# Reshaping a nanobody's contacts with ribonuclease VapC

The surface covered by this nanobody is a largely helical patch on ribonuclease VapC from Thermococcaceae, where aromatic and aliphatic side chains are bordered by polar and charged ones.

Target sequence: MKVYVDVNVLYYFLTANEEFGERARDLLERYSGNMITSALTVWQLYILFRRQKTKLNITDILLDLGIEVVPLTMEILRNAERCKKLDFDDALHYATMRAHGIRTILSNDKDFDKVDVERVF

Starting nanobody sequence: QVQLVESGGGLVQAGGSLRLSCAASGSTLDFGPTGWYRQAPGKQRELVAVIAFVGFTRYADSVEGRSTISSDNAKNTVYLQLSSLKPEDTAVYYCNAELYPRRNMLKSKNYWGQGTQVTVSS

This is the structural model for those sequences.
Amino acid sequence: MKVYVDVNVLYYFLTANEEFGERARDLLERYSGNMITSALTVWQLYILFRRQKTKLNITDILLDLGIEVVPLTMEILRNAERCKKLDFDDALHYATMRAHGIRTILSNDKDFDKVDVERVF
Amino acid sequence: QVQLVESGGGLVQAGGSLRLSCAASGSTLDFGPTGWYRQAPGKQRELVAVIAFVGFTRYADSVEGRSTISSDNAKNTVYLQLSSLKPEDTAVYYCNAELYPRRNMLKSKNYWGQGTQVTVSS
């Protein structure tokens, strides 16, 4: 069973966040081999790390984590626009989950409790 | 068997500098999050500096501005540069790192080195 990985879990892991880094690592290990995320997530990570002086290859990092990255399609974009319960970024993640039949999200963002998914953190 | 080996410690006068090195034996493993810790006599081990996967660094208040943690991927080594050393920096310095096989960052294990003594004289 595949799970969707939200950007905040990846961020906590990659930065070794003092409060949530170990929790994020445990989640990624628990679902290893069964993880999917969006091309949006890759973009979000580049934005979050834009001030780093070292050039980062986020796509290589996701490959090394064993996380499948799926495209952001026009259908997903249109479905996200129809979602009234989430802001647009979260709506894109949710619409991507729907497009791939994924019901579980690894996320510290409680806004996902507003929609029909299981949030694990 | 994989080992972390610290080096670069020694006796140095106050105001001096040292560069500590942490190297992994075992050529197939890469460094993940790595920290330097120190333990003075009669005290608990404390964090000095951490470098995360993406190069984020974090420093204890006591060494901020006088230390730099960095990595050299080609040498598979993590460094701690200490400058403006004070007698209070006298301690055994330990490297703690997660080491992982390439292409599987989640199969990492956590390792401690044996420590390297830093002694700062007045």

Residues are numbered sequentially along each chain, not by an antibody scheme. Every structure and every effect on binding described here is computed, and none is measured.

At the start, the binder's CDR2 loop lies over target Phe13 to Ala16 and reaches Glu18, Phe49, Gln52 and Leu56. Its CDR3 loop meets target Arg25, Leu28, Asp64 and Leu65. Each variant makes a few swaps in the binder and is compared with the best design so far.

## R58K + L106V

Problem: What happens with R58K in CDR2 and L106V in CDR3?

Solution: Predicted binding is reduced, and the starting design stays. Binder Arg58 lies against target Glu18, while binder Leu106 rests on target Leu28 and Leu65. Lysine keeps the positive charge, but valine may be too short to reach those leucines. The model cannot place the variant reliably, so its contacts are unknown.

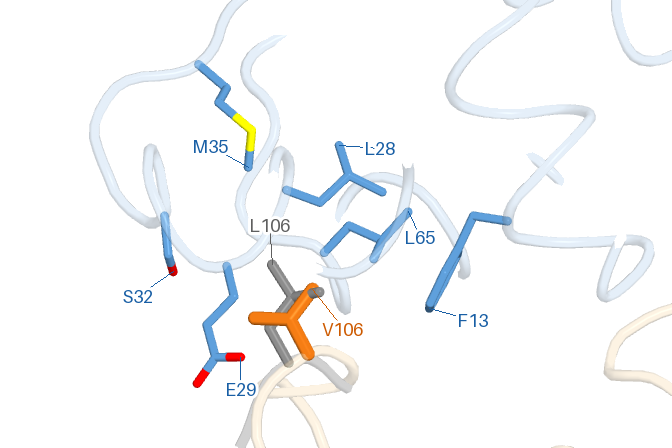
L106V is shown near target Phe13, Leu28 and Leu65, with the old side chain gray, the new one orange and target residues blue. The close-ups each come from a single predicted structure, whose polar contacts are dashed; the text follows the consensus of the predictions, so the two can differ.

## F53I + M105N

Problem: How does the binder fare with F53I in CDR2 and M105N in CDR3?

Solution: It is expected to be a weaker binder and is set aside. Binder Phe53 covers target Phe13 and Leu14, and binder Met105 touches target Asp64 and Leu65. Losing the flat ring or making the methionine position polar could each cost nonpolar contact, though no dependable pose emerges to distinguish them.

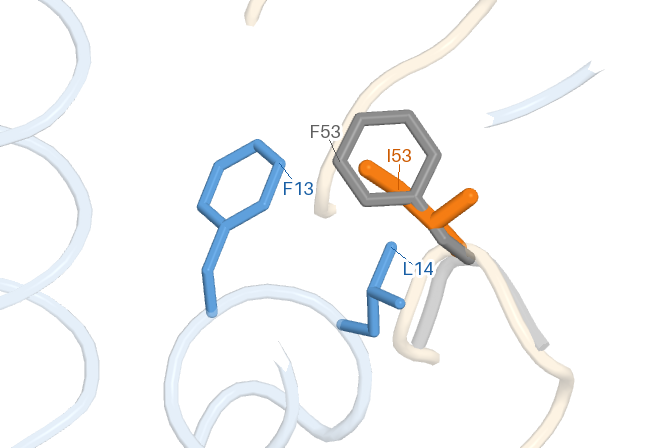
F53I is shown beside target Phe13 and Leu14.

## F53L + L106V + S108T

Problem: What follows from combining F53L with the CDR3 swaps L106V and S108T?

Solution: The variant is less likely to bind, by the model, and is dropped. Two hydrophobic side chains shrink together. Threonine retains a hydroxyl like that of binder Ser108, which hydrogen-bonds to target Arg25, but the placement is too uncertain to tell whether that bond survives.

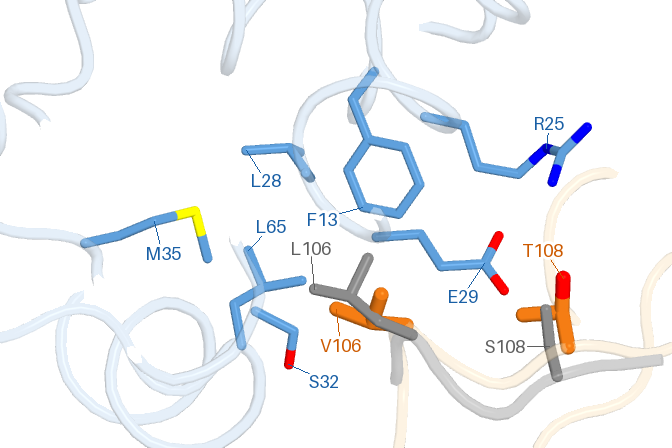
L106V and S108T are shown with target Arg25, Leu28 and Leu65.

## F53L + R58M

Problem: What do F53L and R58M, both in CDR2, do together?

Solution: They reduce predicted binding, so neither is kept. Leucine offers target Phe13 and Leu14 no aromatic face, and methionine removes the positive charge beside target Glu18. Either might matter, and the model settles on no clear arrangement.

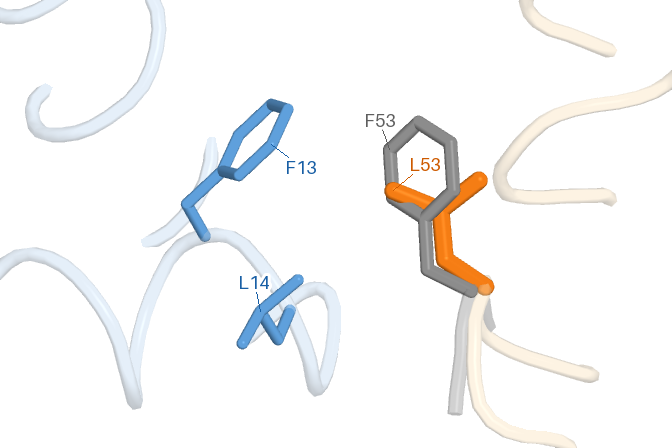
F53L is shown next to target Phe13 and Leu14.

## P33E + F53V + M105R

Problem: What is the effect of one swap in each loop, P33E, F53V and M105R?

Solution: A weaker binder is expected, and the starting design remains. Binder Pro33 has no consistent target contact here, although it may shape CDR1. Valine removes the ring beside target Phe13. Arginine could in principle pair with target Asp64, but it also brings charge near target Leu65. The resulting geometry is unresolved.

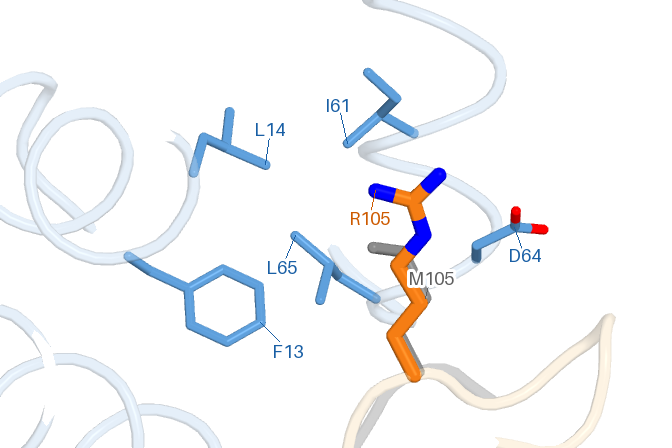
M105R is shown among target Ile61, Asp64 and Leu65.

## M105A + L106V + S108L

Problem: How does CDR3 respond to M105A, L106V and S108L?

Solution: Predicted binding is greatly reduced, and the variant is discarded. Both binder side chains that touch target Leu65 are shortened, and the hydroxyl facing target Arg25 disappears. No reliable pose remains, plausibly because the loop gives up several holds at once.

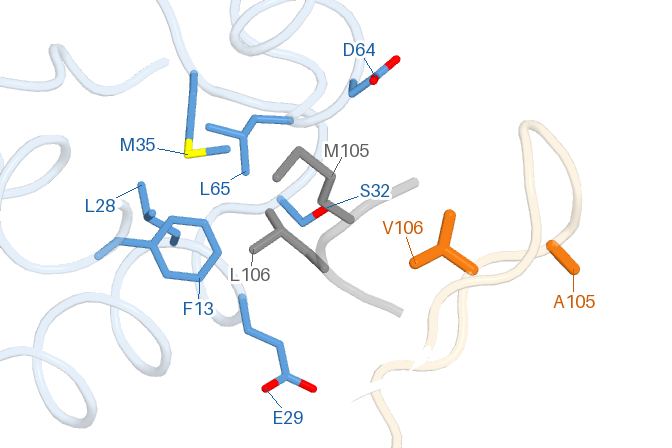
L106V and M105A are shown near target Leu28, Asp64 and Leu65, with the variant laid onto the earlier design's pose.

## V54I + R58N

Problem: What comes of V54I and R58N in CDR2?

Solution: The model makes this variant less likely to bind, so it goes no further. Binder Val54 sits among target Leu14, Phe49 and Leu56. Isoleucine adds a carbon while staying branched next to the backbone, and asparagine removes length and charge beside target Glu18. Without a trustworthy pose, the cause stays open.

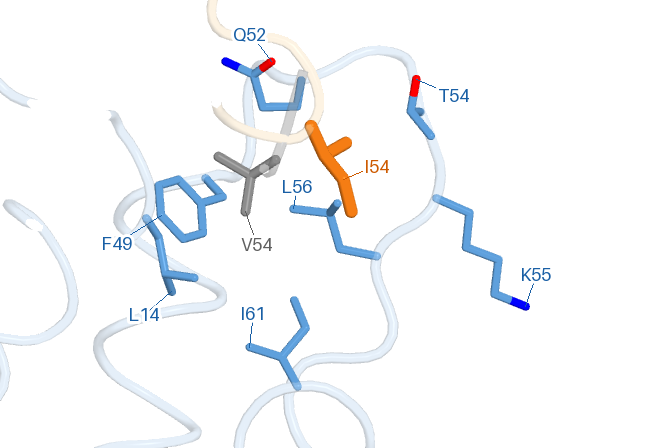
V54I is shown with target Leu14, Phe49 and Leu56, with the variant laid onto the earlier design's pose.

## F53Y + V54L

Problem: What happens when the CDR2 neighbors change through F53Y and V54L?

Solution: Predicted binding is improved, and this becomes the best design so far. Like phenylalanine, binder Tyr53 covers target Phe13 and Leu14 and shares a backbone hydrogen bond with Leu14. Binder Leu54 keeps target Phe49, trades Leu14 and Leu56 for Ile61, and gains a backbone hydrogen bond with target Thr54. Binder Pro33 also meets target Ala16. Leucine's longer reach may suit this hydrophobic patch, but neither swap is tested alone.

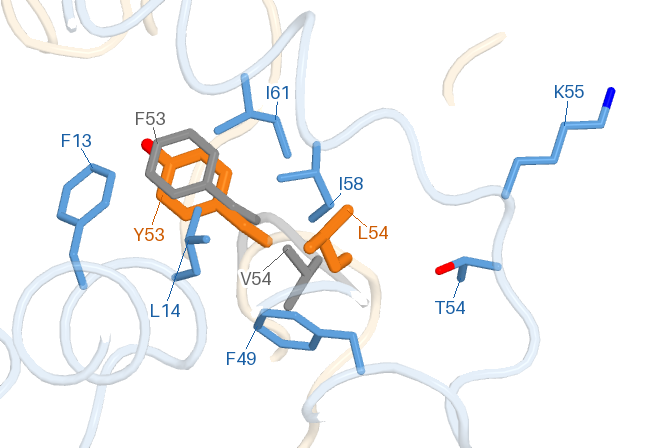
V54L and F53Y are shown with target Phe13, Leu14, Phe49 and Ile61.

## L54R + F56L

Problem: How does the design fare with L54R and F56L in CDR2?

Solution: It is expected to be a much weaker binder, and both swaps are dropped. Arginine introduces a charge where binder Leu54 meets target Phe49 and Ile61, probably a poor match. Binder Phe56 also gives up the ring resting on target Thr15. The model finds no convincing placement.

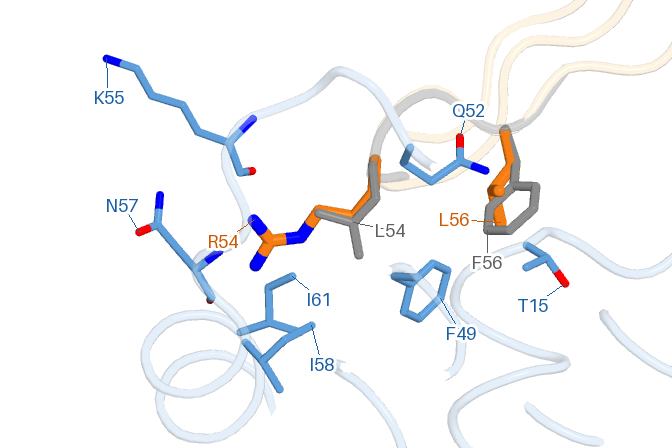
L54R and F56L are shown near target Thr15, Phe49 and Ile61, with the variant laid onto the earlier design's pose.

## R58V + N104H

Problem: What is the result of R58V in CDR2 with N104H in CDR3?

Solution: Predicted binding is essentially unchanged, so the best design so far stays. Binder Arg58 touches target Glu18 and hydrogen-bonds to the backbone of target Ala16, whereas valine makes no lasting contact. Binder His104, like asparagine, only grazes target Asp64. Arg58's contacts therefore seem dispensable here, unless the swaps offset each other.

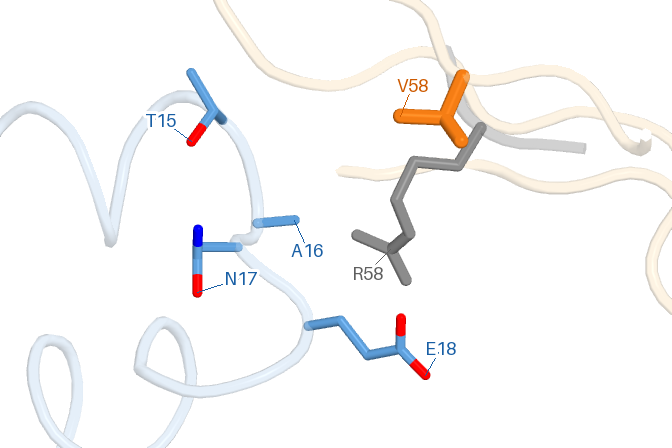
R58V is shown beside target Ala16 and Glu18.

## A52L + L54V

Problem: What do A52L and L54V do to CDR2?

Solution: The variant is less likely to bind, by the model, and is not kept. Binder Leu52 adds target Ala16 to alanine's contact with Thr15, while binder Val54 retains target Phe49 but loses Ile61 and the bond to Thr54. Binder Tyr53 and Arg58 lose their hydrogen bonds to the target backbone, and binder Pro33 leaves Ala16.

Binder Tyr100 and Asn104 gain contacts with target Asp64, but binder Asp30 brings a like charge near it. The binder appears to shift, perhaps through crowding at 52, shorter reach at 54, or both.

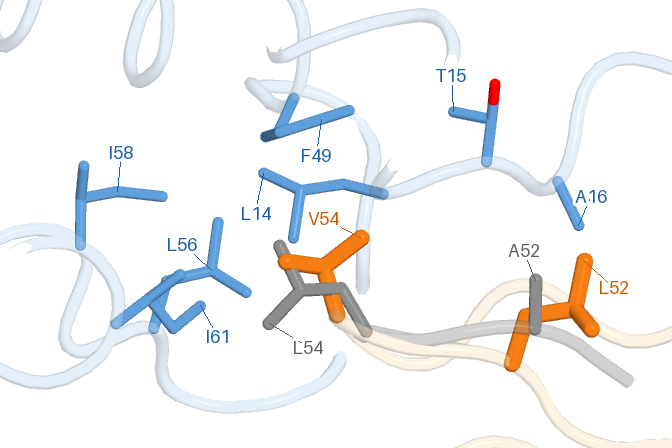
L54V and A52L are shown with target Thr15, Ala16, Phe49 and Ile61.

## Y53D + L106Y

Problem: What follows from Y53D in CDR2 and L106Y in CDR3?

Solution: Predicted binding falls sharply, and the variant is set aside. Aspartate replaces the ring over target Phe13 and Leu14 with a small, charged group. Tyrosine may be too bulky where binder Leu106 fits against target Phe13, Leu28 and Leu65. Both explanations are inferences, since the pose is uncertain.

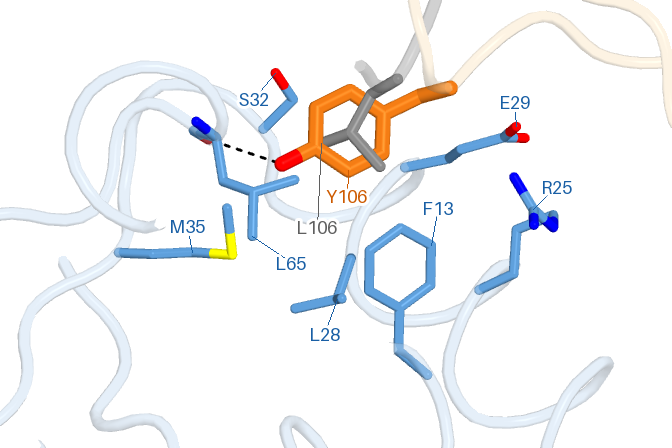
L106Y is shown among target Phe13, Leu28 and Leu65.

## Y53K + L106K

Problem: What is the effect of a lysine in each of those positions, Y53K and L106K?

Solution: A far weaker binder is expected, so neither lysine stays. Binder Tyr53 and Leu106 both touch target Phe13 and neighboring leucines. Burying charges there would probably be costly, and the model gives no firm position for the variant.

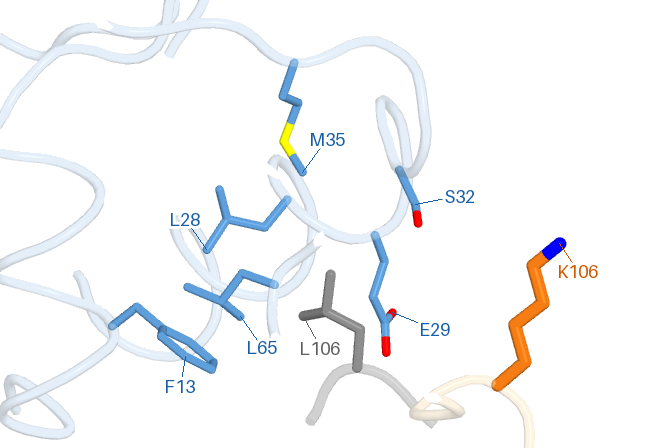
L106K is shown near target Phe13, Leu28 and Leu65, with the variant laid onto the earlier design's pose.

## L54R + R58F

Problem: How does L54R perform when paired with R58F?

Solution: By the model, this variant is much less likely to bind, and it is dropped. Its contacts cannot be established. Binder position 58 tolerates valine, and both variants with binder Arg54 fare badly, so suspicion falls on the charge near target Phe49 and Ile61. Phenylalanine beside target Glu18 could also contribute.

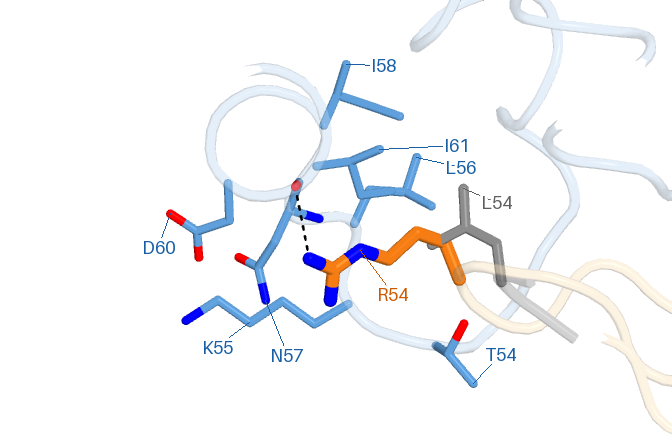
L54R is shown with target Lys55, Leu56, Ile58 and Ile61.

## Y53F + G55E + N104R

Problem: What happens with Y53F and G55E in CDR2, plus N104R in CDR3?

Solution: Predicted binding is greatly improved, making this the best design so far. Binder Phe53 preserves tyrosine's contacts. Where binder Gly55 only brushes target Gln52 and Thr54, Glu55 rests against Thr54 and forms a backbone hydrogen bond with Gln52, as binder Leu54 now does too.

Binder Arg104 still only skims target Asp64, but its neighbor Arg103 comes into contact with that residue. A closer fit at the target's Gln52 loop and added positive charge near Asp64 may both help, though no swap is isolated.

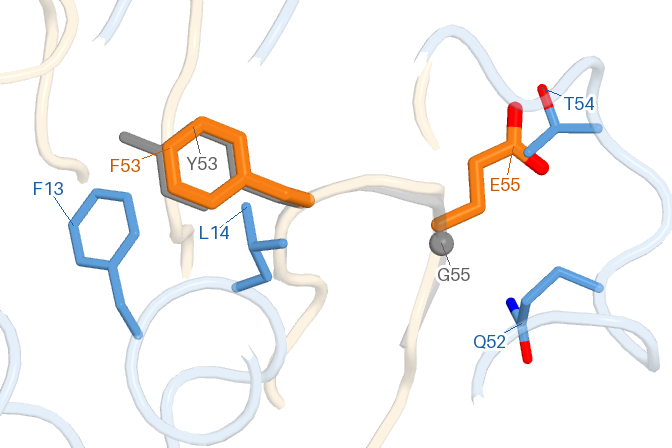
Y53F and G55E are shown with target Phe13, Leu14, Gln52 and Thr54.

## F53Y + E98D

Problem: What comes of F53Y together with E98D in CDR3?

Solution: The variant is expected to be a stronger binder, and both swaps are kept. Binder Tyr53 makes the same contacts with target Phe13 and Leu14 as phenylalanine. The shorter binder Asp98 loses glutamate's salt bridge with target Arg25 and has no persistent target contact. These contacts do not explain the gain.

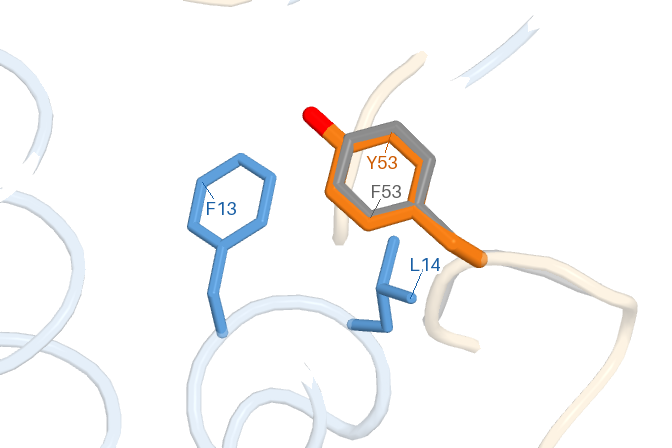
F53Y is shown against target Phe13 and Leu14.

## What this target wants from a binder

The best design overall carries F53Y + V54L + G55E + E98D + N104R. Its predicted binding is greatly improved over the start, and its interface is modelled with confidence.

Final nanobody sequence: QVQLVESGGGLVQAGGSLRLSCAASGSTLDFGPTGWYRQAPGKQRELVAVIAYLEFTRYADSVEGRSTISSDNAKNTVYLQLSSLKPEDTAVYYCNADLYPRRRMLKSKNYWGQGTQVTVSS

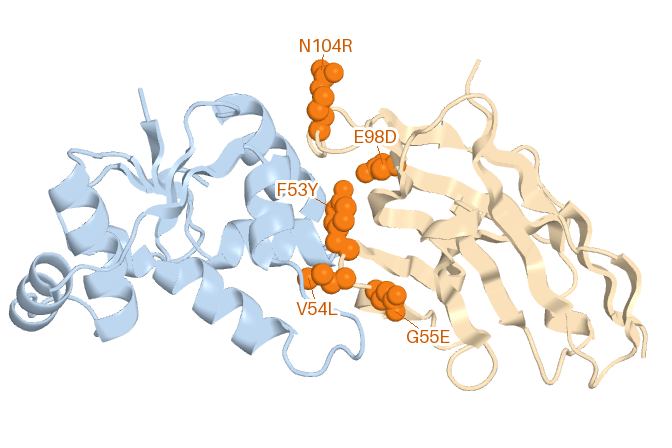
The whole final complex is shown with the target pale blue, the binder pale orange and side chains that differ from the start as orange spheres.

In CDR2, the predictions favor phenylalanine or tyrosine at binder position 53, covering target Phe13 and Leu14. They favor leucine at 54, against target Phe49, Leu56 and Ile61, and glutamate at 55, beside target Gln52 and Thr54. Binder Ala52 and Phe56 remain on target Thr15.

In CDR3, they favor keeping hydrophobic Met105 and Leu106 against target Phe13 and Leu65, and Ser108 hydrogen-bonded to target Arg25. Binder Arg103 forms a salt bridge with target Asp64, with Arg104 next to it. Binder Arg58's contacts and the salt bridge from position 98 appear less necessary.

The predictions disfavor losing the ring at binder position 53, shortening 105 or 106, and putting charge at 53, 54 or 106. Because the swaps always come in groups, these preferences are inferred from combinations.